The starting design was a 73-residue minibinder that laid its third and fourth helices, and the loop between them, against a mostly helical patch of an OmpR/PhoB-type domain-containing protein from Streptomycetaceae. All structures and binding effects here were inferred by computation, not observed.

Target sequence: MEQENAAGARPVDEQAGADWIRRHLGVVLEPQGSLTAFDGRLVIDLDTQVVTVDGREVRLHRSDVKLLRGLIELGEGVHAPDRILWKVYDASLHPHELRYPMALLRAKLGESDWIVRTEEGRYGLRPPELP

Starting binder: MNMSRKTLRKLIELLREAKRIGFSMEEAKKFFASLGASDDILNIVEVYFEVDDDNDEELERFLARYYGIEDDD

Predicted structure:
């Protein structure tokens, strides 16, 4: 019996062990998901933040993952900077500043051109042609 | 990355000079790769040439924050 009920005294070691097991089993048993896009060509493991691009693991900073996830959740096509800022940064950046994290994410996604930027300054994800 | 703020500023200055004398992005990446530059450095090269807006101070601040480079002067 591993309970945290303070109404009855319990052996401290036994209760602590049960709590540890309960916490770790709960994490393992909770629904786990991946965010996938473009027929599985982009995959984000939502628990580990590991990103896979065309089956290849890509090392991204936490801020890169946040931006990539936001672009996926906004959907296909290109989006205005203000829309991206509110989705990803809670409008904490000036629209012009978006160019730096976008360029850095594009570089880190590899030689493929996953990030498109229009002349009007809109950004979006575009799956590059497979070789 | 274990780069000082002063070193980051010098890198950006070198990239501005490379652009001024006519290096393309690919030429600059090849040059730094030949010197053993890390992937982080090569990514910075790519960002500099892609953005290309002459706002080196803003770029430096962004990169310092992104890479956790403290102002040490």
């Amino acid at each position: 019996m591993e309970q945290e009920n303070a109404a009855g005294a319990r052996p401290v070691d036994e209760q602590a062990g049960a709590d540890w097991i309960r916490r770790h089993l709960g994490v393992v048993l909770e629904p786990q998901g991946s965010l996938t896009a473009f027929d599985g060509r982009l995959v984000i493991d939502l628990d580990t933040q590991v990103v896979t691009v065309d089956g290849r693991e890509v090392r991204l900073h936490r801020s890169d993952v946040k931006l990539l996830r936001g672009l996926i959740e906004l959907g296909e096509g290109v989006h205005a900077p203000d829309r991206i800022l509110w989705k990803v940064y809670d409008a904490s950046l000036h629209p012009h500043e978006l160019r730096y994290p976008m360029a850095l994410l594009r570089a880190k996604l590899g030689e493929s051109d996953w990030i498109v930027r229009t002349e009007e300054g809109r950004y979006g994800l575009r799956p590059p042609e497979l070789p | 990355m274990n780069m000082s703020r002063k070193t980051l500023r010098k890198l950006i200055e070198l990239l501005r000079e490379a652009k001024r004398i006519g290096f393309s992005m690919e030429e600059a990446k090849k040059f730094f790769a030949s010197l053993g530059a890390s992937d982080d450095i090569l990514n910075i090269v790519e960002v500099y040439f892609e953005v290309d807006d002459d706002n080196d101070e803003e770029l430096e601040r962004f990169l310092a924050r992104y890479y956790g480079i403290e102002d040490d002067d």

The binder's Val47, Val51, Leu59 and Phe62 covered a surface formed by the target's Tyr100, Pro101, Ala103 and Leu104, while Asn43 and Glu46 rested on target Ala107. Around this core, binder Glu50 paired with target Arg106, and Asp53 and Glu58 with Arg99. Binder Tyr66 hydrogen-bonded to the target's His61, Asp64 and Lys108.

## Variant 1

Relative to the start, D53Y, E58G and F62Y made a much poorer predicted binder. Binder Asp53 and Glu58 both lost their salt bridges to target Arg99, and Gly58 only grazed Tyr100. Tyr62 kept the phenylalanine's contacts but brought a hydroxyl to a largely nonpolar spot. Either the lost charge pairing or that hydroxyl could have been costly.

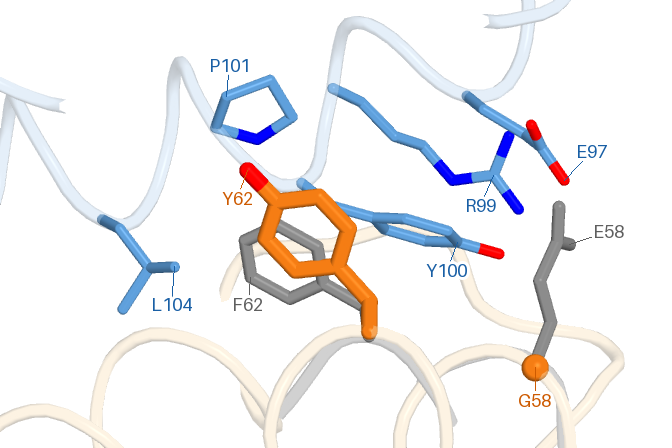
F62Y and E58G near target Arg99, Tyr100 and Leu104, with old side chains gray, new ones orange and target residues blue. Here and below, any dashes link polar atoms that lie close in one sampled model; the text goes by what most predictions agree on, which may be fewer bonds.

## Variant 2

With N43I and E58G, the model predicted tighter binding. Binder Asn43 had touched only target Ala107, whereas Ile43 also reached Leu104 and Lys108, plausibly burying more nonpolar surface. Gly58 gave up the glutamate's bonds to target Arg99 and Tyr100 but removed a like charge near Glu97, and binder Asp53 gained a hydrogen bond to Tyr100. Both changes entered the running best, suggesting that E58G alone had not sunk variant 1.

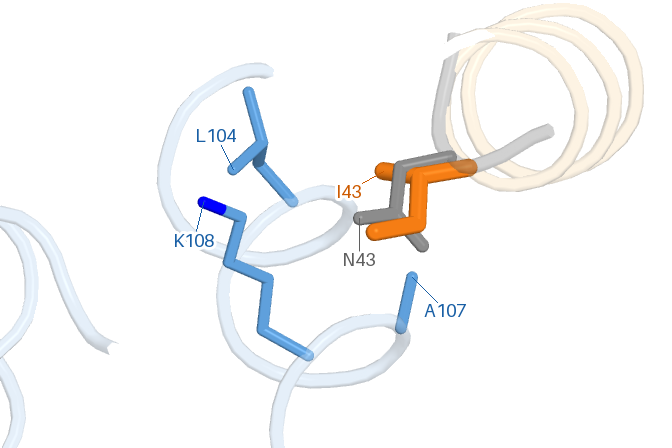
N43I beside target Leu104, Ala107 and Lys108.

## Variant 3

E46H, E50G and Y66F seemed to hurt predicted binding badly. No reliable complex emerged, so only the old contacts offered clues. Gly50 removed the acid that paired with target Arg106, and Phe66 lacked the hydroxyl for bonding to Asp64 and Lys108. His46 also replaced a contact with target Ala107, leaving the blame unresolved.

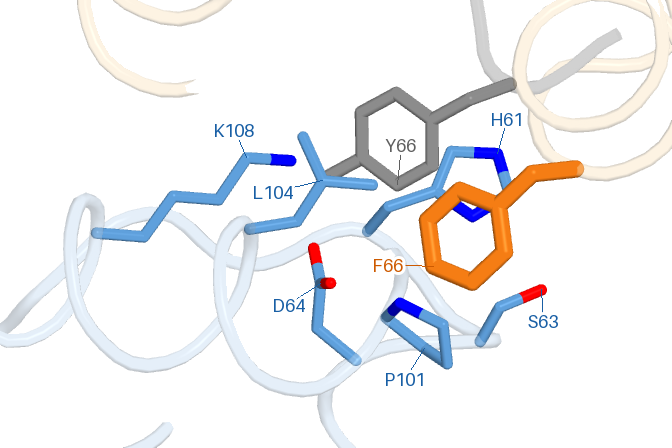
Y66F near target His61, Asp64, Leu104 and Lys108.

## Variant 4

The computed outcome for E50M, F62Q and Y66R was strongly negative against the running best. The binder's placement was again uncertain. Met50 could not form a salt bridge with target Arg106, Gln62 replaced the ring covering Tyr100, Pro101 and Leu104, and Arg66 put a positive charge where tyrosine had bonded to Lys108.

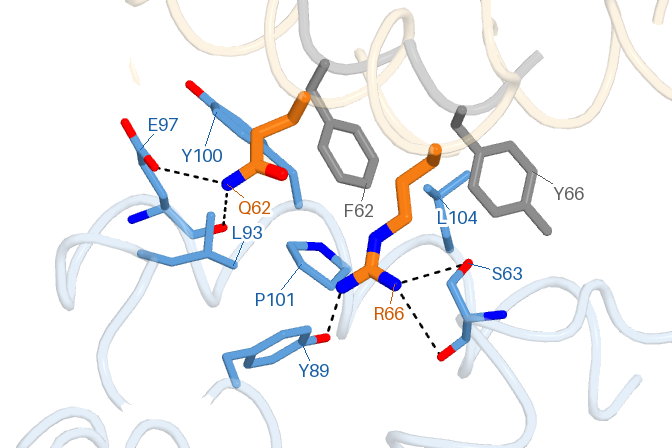
Y66R and F62Q with target Ser63, Tyr100, Pro101 and Leu104.

## Variant 5

E46V, V47M and D53Y made the binder a far poorer predicted partner, with no dependable docking arrangement. Binder Val47 had fitted against target Ala103 and Leu104, where a longer methionine may have lacked room. Tyr53 replaced the aspartate bonded to target Tyr100, and Val46 the glutamate on Ala107. None was tested alone.

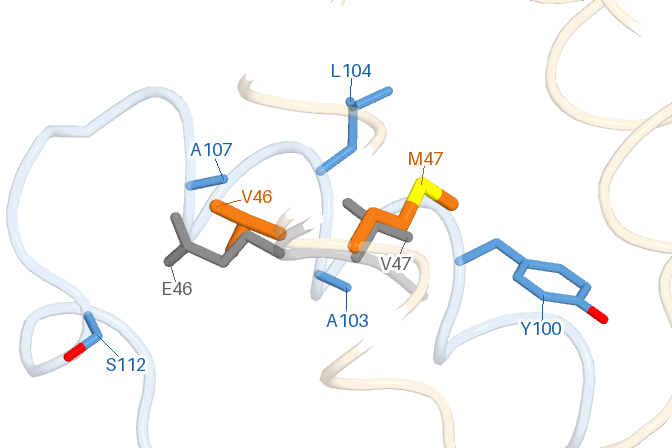
V47M and E46V near target Ala103, Leu104 and Ala107.

## Variant 6

Introducing L59I and Y66D gave looser predicted binding. Binder Ile59 still touched target Tyr100. Asp66 gained a salt bridge with target Lys108 and a hydrogen bond to Ser63, but lost the ring's contact with His61 and sat close to the negative Asp64. Those costs may have outweighed the new bonds.

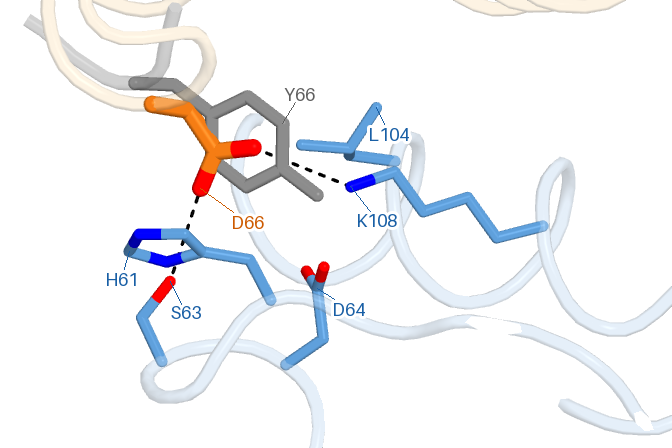
Y66D among target His61, Ser63, Asp64 and Lys108.

## Variant 7

S24T and D54E seemed not to matter for predicted binding. Both were conservative changes in binder loops, and neither position touched the target consistently before or after. The running best stayed as it was.

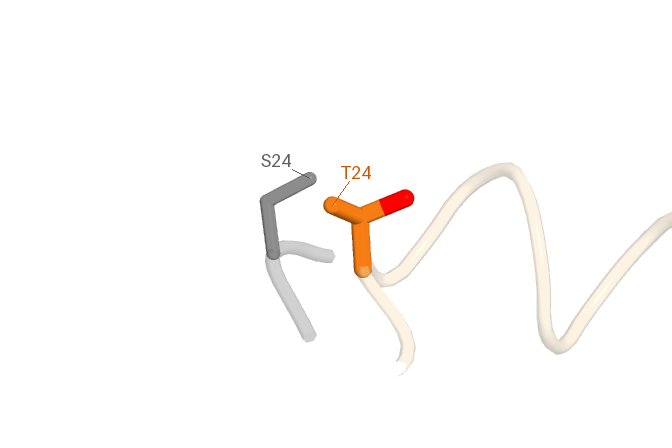
S24T, with no target residue close enough to be drawn.

## Variant 8

For I43L and R65K, the computed result was sharply negative, and the complex could not be modelled with confidence. Binder Ile43 had lain against target Leu104, Ala107 and Lys108, while Arg65 had no stable target contact. The contacts did not explain why such mild changes cost so much.

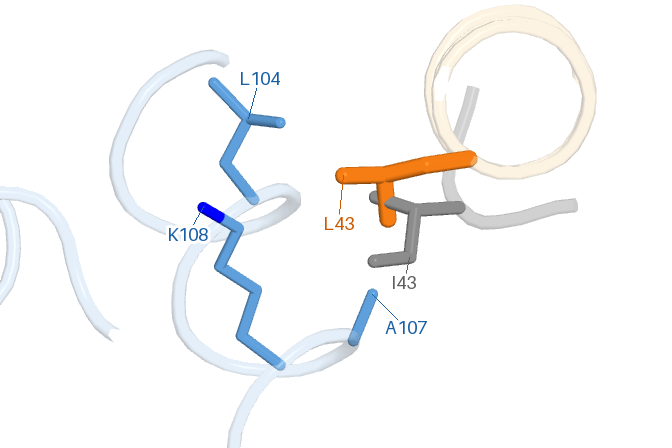
I43L beside target Leu104, Ala107 and Lys108.

## Variant 9

Relative to the running best, V51D, L59V and L63F produced a much weaker predicted binder. Asp51 formed a salt bridge with target Arg99 but lost the valine's contact with Tyr100, and binder Asp53 lost its hydrogen bond to that tyrosine. Val59 still reached Tyr100, and Phe63 made fuller contact with target Leu104. A loosened hold on Tyr100 was a plausible cause.

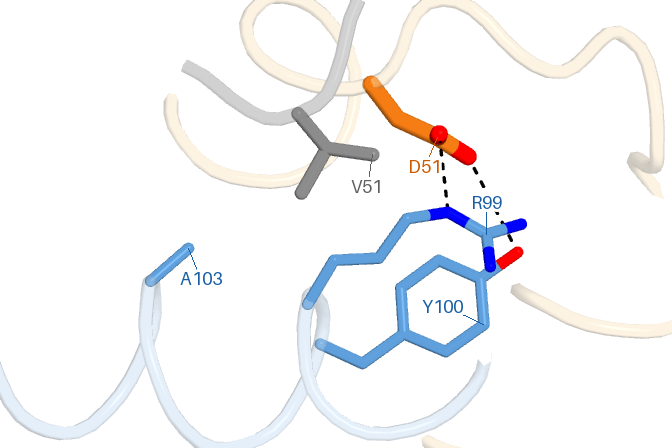
V51D near target Arg99, Tyr100 and Ala103.

## Variant 10

Bringing in I43Y, E50D and D54E tightened predicted binding. Binder Tyr43 lay against target Ala107 and Lys108, though no longer Leu104, and a flat ring can suit a lysine's long side chain. The shorter Asp50 retained both the Arg106 salt bridge and the Ala103 contact. Glu54 had no lasting target contact, so the gain more likely came from position 43 or 50. All three were carried forward.

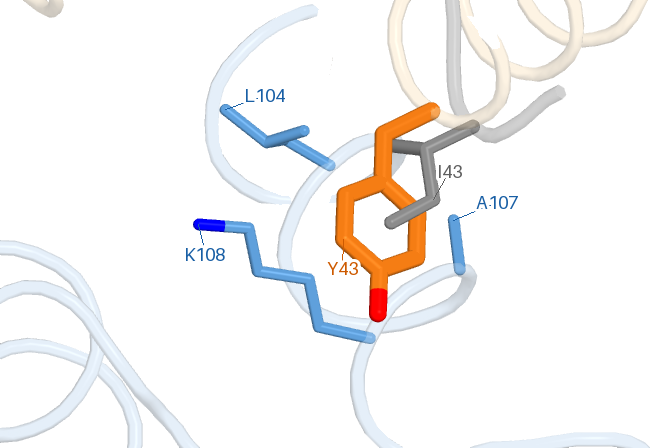
I43Y with target Leu104, Ala107 and Lys108.

## Variant 11

E46S and Y66H appeared to help predicted binding. Binder Ser46 only brushed target Ala107, where the glutamate had rested. His66 kept the tyrosine's contacts with target His61 and Leu104 and its hydrogen bond to Lys108, bonded to the His61 backbone, and traded Asp64 for Ser63. A compact polar ring may have suited this rim, though the serine could also have contributed. Both joined the running best.

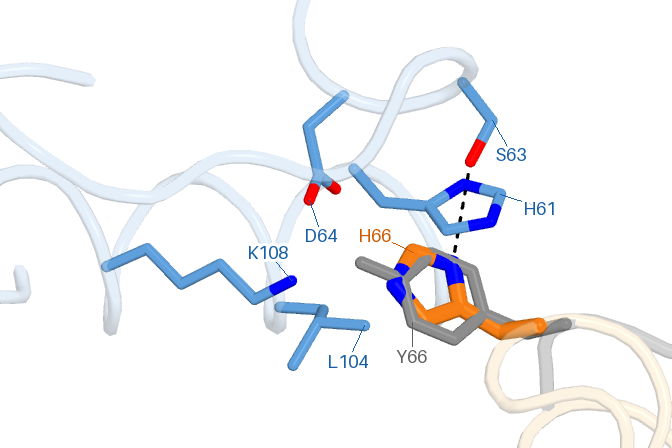
Y66H among target His61, Ser63, Asp64, Leu104 and Lys108.

## Variant 12

Y43F and D53Q computed as negative for binding. Binder Phe43 preserved the contacts with target Ala107 and Lys108. Asp53 had been forming a salt bridge with target Arg99 and a hydrogen bond to Tyr100, whereas neutral Gln53 barely reached Arg99. That loss was the likelier cause, although the missing hydroxyl at 43 could not be excluded.

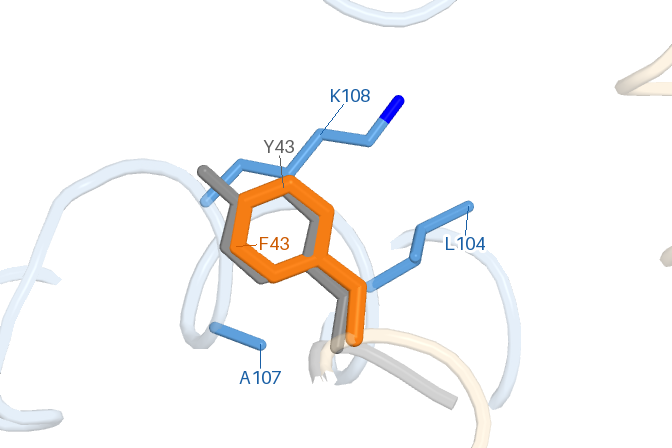
Y43F next to target Leu104, Ala107 and Lys108.

## Variant 13

S46F, D50E and V51N left a poorer predicted binder than the running best. Phe46 spread over target Ala103, Arg106, Ala107 and Glu111. Glu50 kept the Arg106 salt bridge but left Ala103, and polar Asn51 took over the valine's contacts. In the binder's loop, Asp53 lost its pairing with target Arg99 and Asn55 its backbone hydrogen bond to Tyr100. The extra surface contact apparently did not compensate.

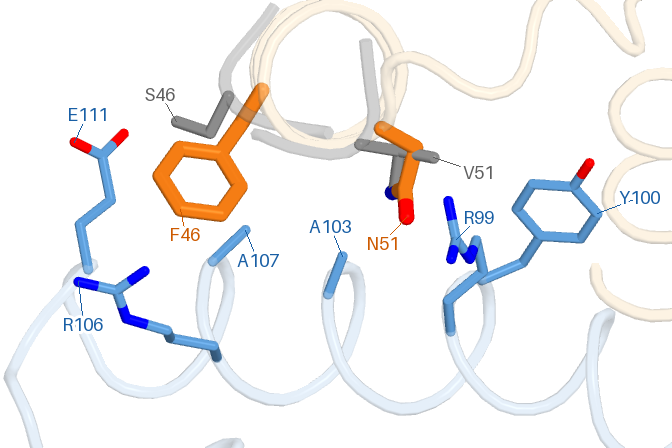
V51N and S46F along target Arg99, Tyr100, Ala103, Arg106 and Ala107.

## Variant 14

With M25W and Y43R in place, predicted binding loosened. Binder Arg43 still touched target Ala107 and Lys108, but replaced a neutral ring with a positive charge beside that lysine, which may have been unfavorable. Position 25 stayed off the target, although a bulky tryptophan could have disturbed the binder's fold.

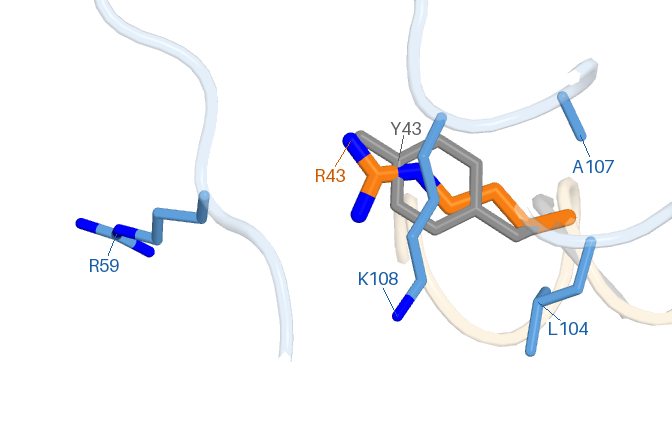
Y43R near target Arg59, Ala107 and Lys108.

## Variant 15

N55L and L59Y looked very damaging to predicted binding. Binder Leu55 kept the backbone bond to target Tyr100 and added contact with it and Arg99, while Tyr59 still touched Tyr100. However, binder Asp53 lost its hydrogen bond to Tyr100, Val51 left Arg99 and Asp50 left Ala103. The added bulk may have shifted the binder out of its close fit.

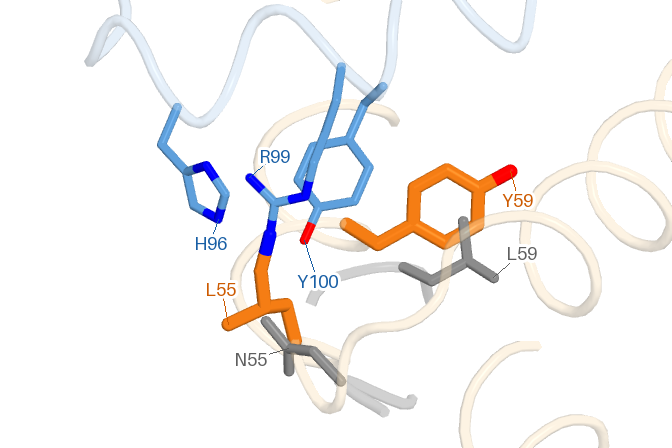
N55L and L59Y around target His96, Arg99 and Tyr100.

## Variant 16

The computed effect of M25K and F62I was heavily negative, with no trustworthy bound arrangement. Binder Phe62 had spanned target Tyr100, Pro101 and Leu104, and a smaller, branched isoleucine probably could not replace it. Met25 had no steady target contact, but a lysine there might have unsettled the fold.

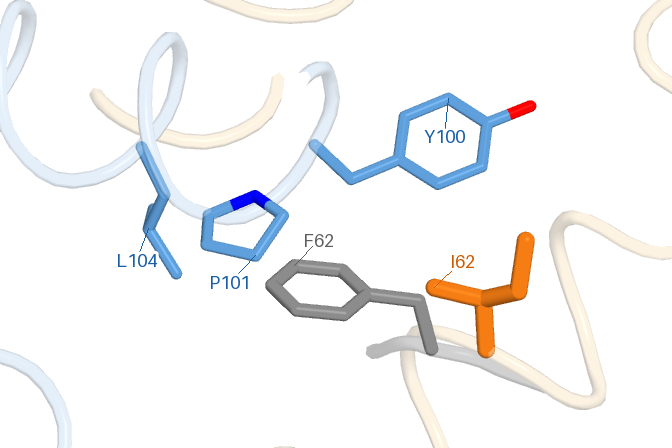
F62I, laid onto the earlier design's pose, with target Tyr100, Pro101 and Leu104.

## Variant 17

D50F, D53E and F62K yielded a far poorer predicted binder, whose position on the target was uncertain. Phe50 removed the partner of target Arg106, Glu53 lengthened the acid that had bridged Arg99 and Tyr100, and Lys62 put a charge in place of the central ring.

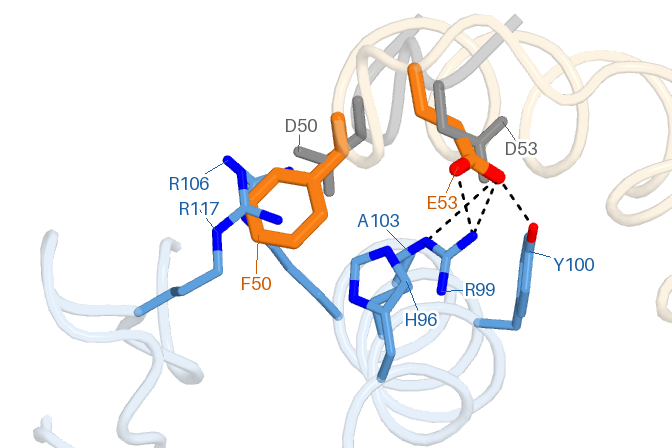
D50F and D53E near target Arg99, Tyr100, Ala103 and Arg106.

## The resulting design

The best design overall was variant 11, predicted to bind far better than the start and modelled with a confident interface. It carried N43Y, E46S, E50D, D54E, E58G and Y66H, and also showed a salt bridge from binder Asp40 to target Arg59.

Final binder: MNMSRKTLRKLIELLREAKRIGFSMEEAKKFFASLGASDDILYIVSVYFDVDDENDEGLERFLARHYGIEDDD

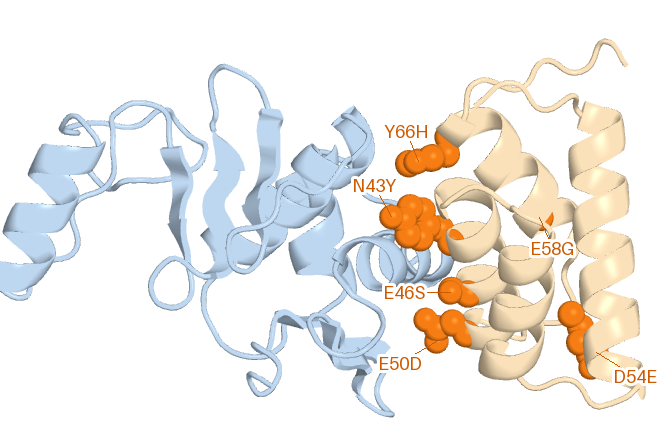
The final complex, with the target pale blue, the binder pale orange and side chains that differ from the start as orange spheres.

## What this target wants

The predictions favored a snug nonpolar core, with binder Phe62 over target Tyr100, Pro101 and Leu104, flanked by Val47, Val51 and Leu59. Around it they favored short acids at binder positions 50 and 53, facing target Arg106 and Arg99, and a loop that kept its hydrogen bonds to Tyr100. At the rim they preferred tyrosine at binder 43, against target Ala107 and Lys108, and a polar ring such as histidine at 66. Small residues were acceptable at binder 46 and 58.

The predictions disfavored variants that replaced binder Phe62 or Asp53, removed the acid at 50, made 51 polar, put charges at 43 or 66, or added bulk beside target Tyr100. Because changes always came in groups, these preferences remained inferences, but a new contact rarely seemed worth disturbing the fit around the target's Arg99 and Tyr100.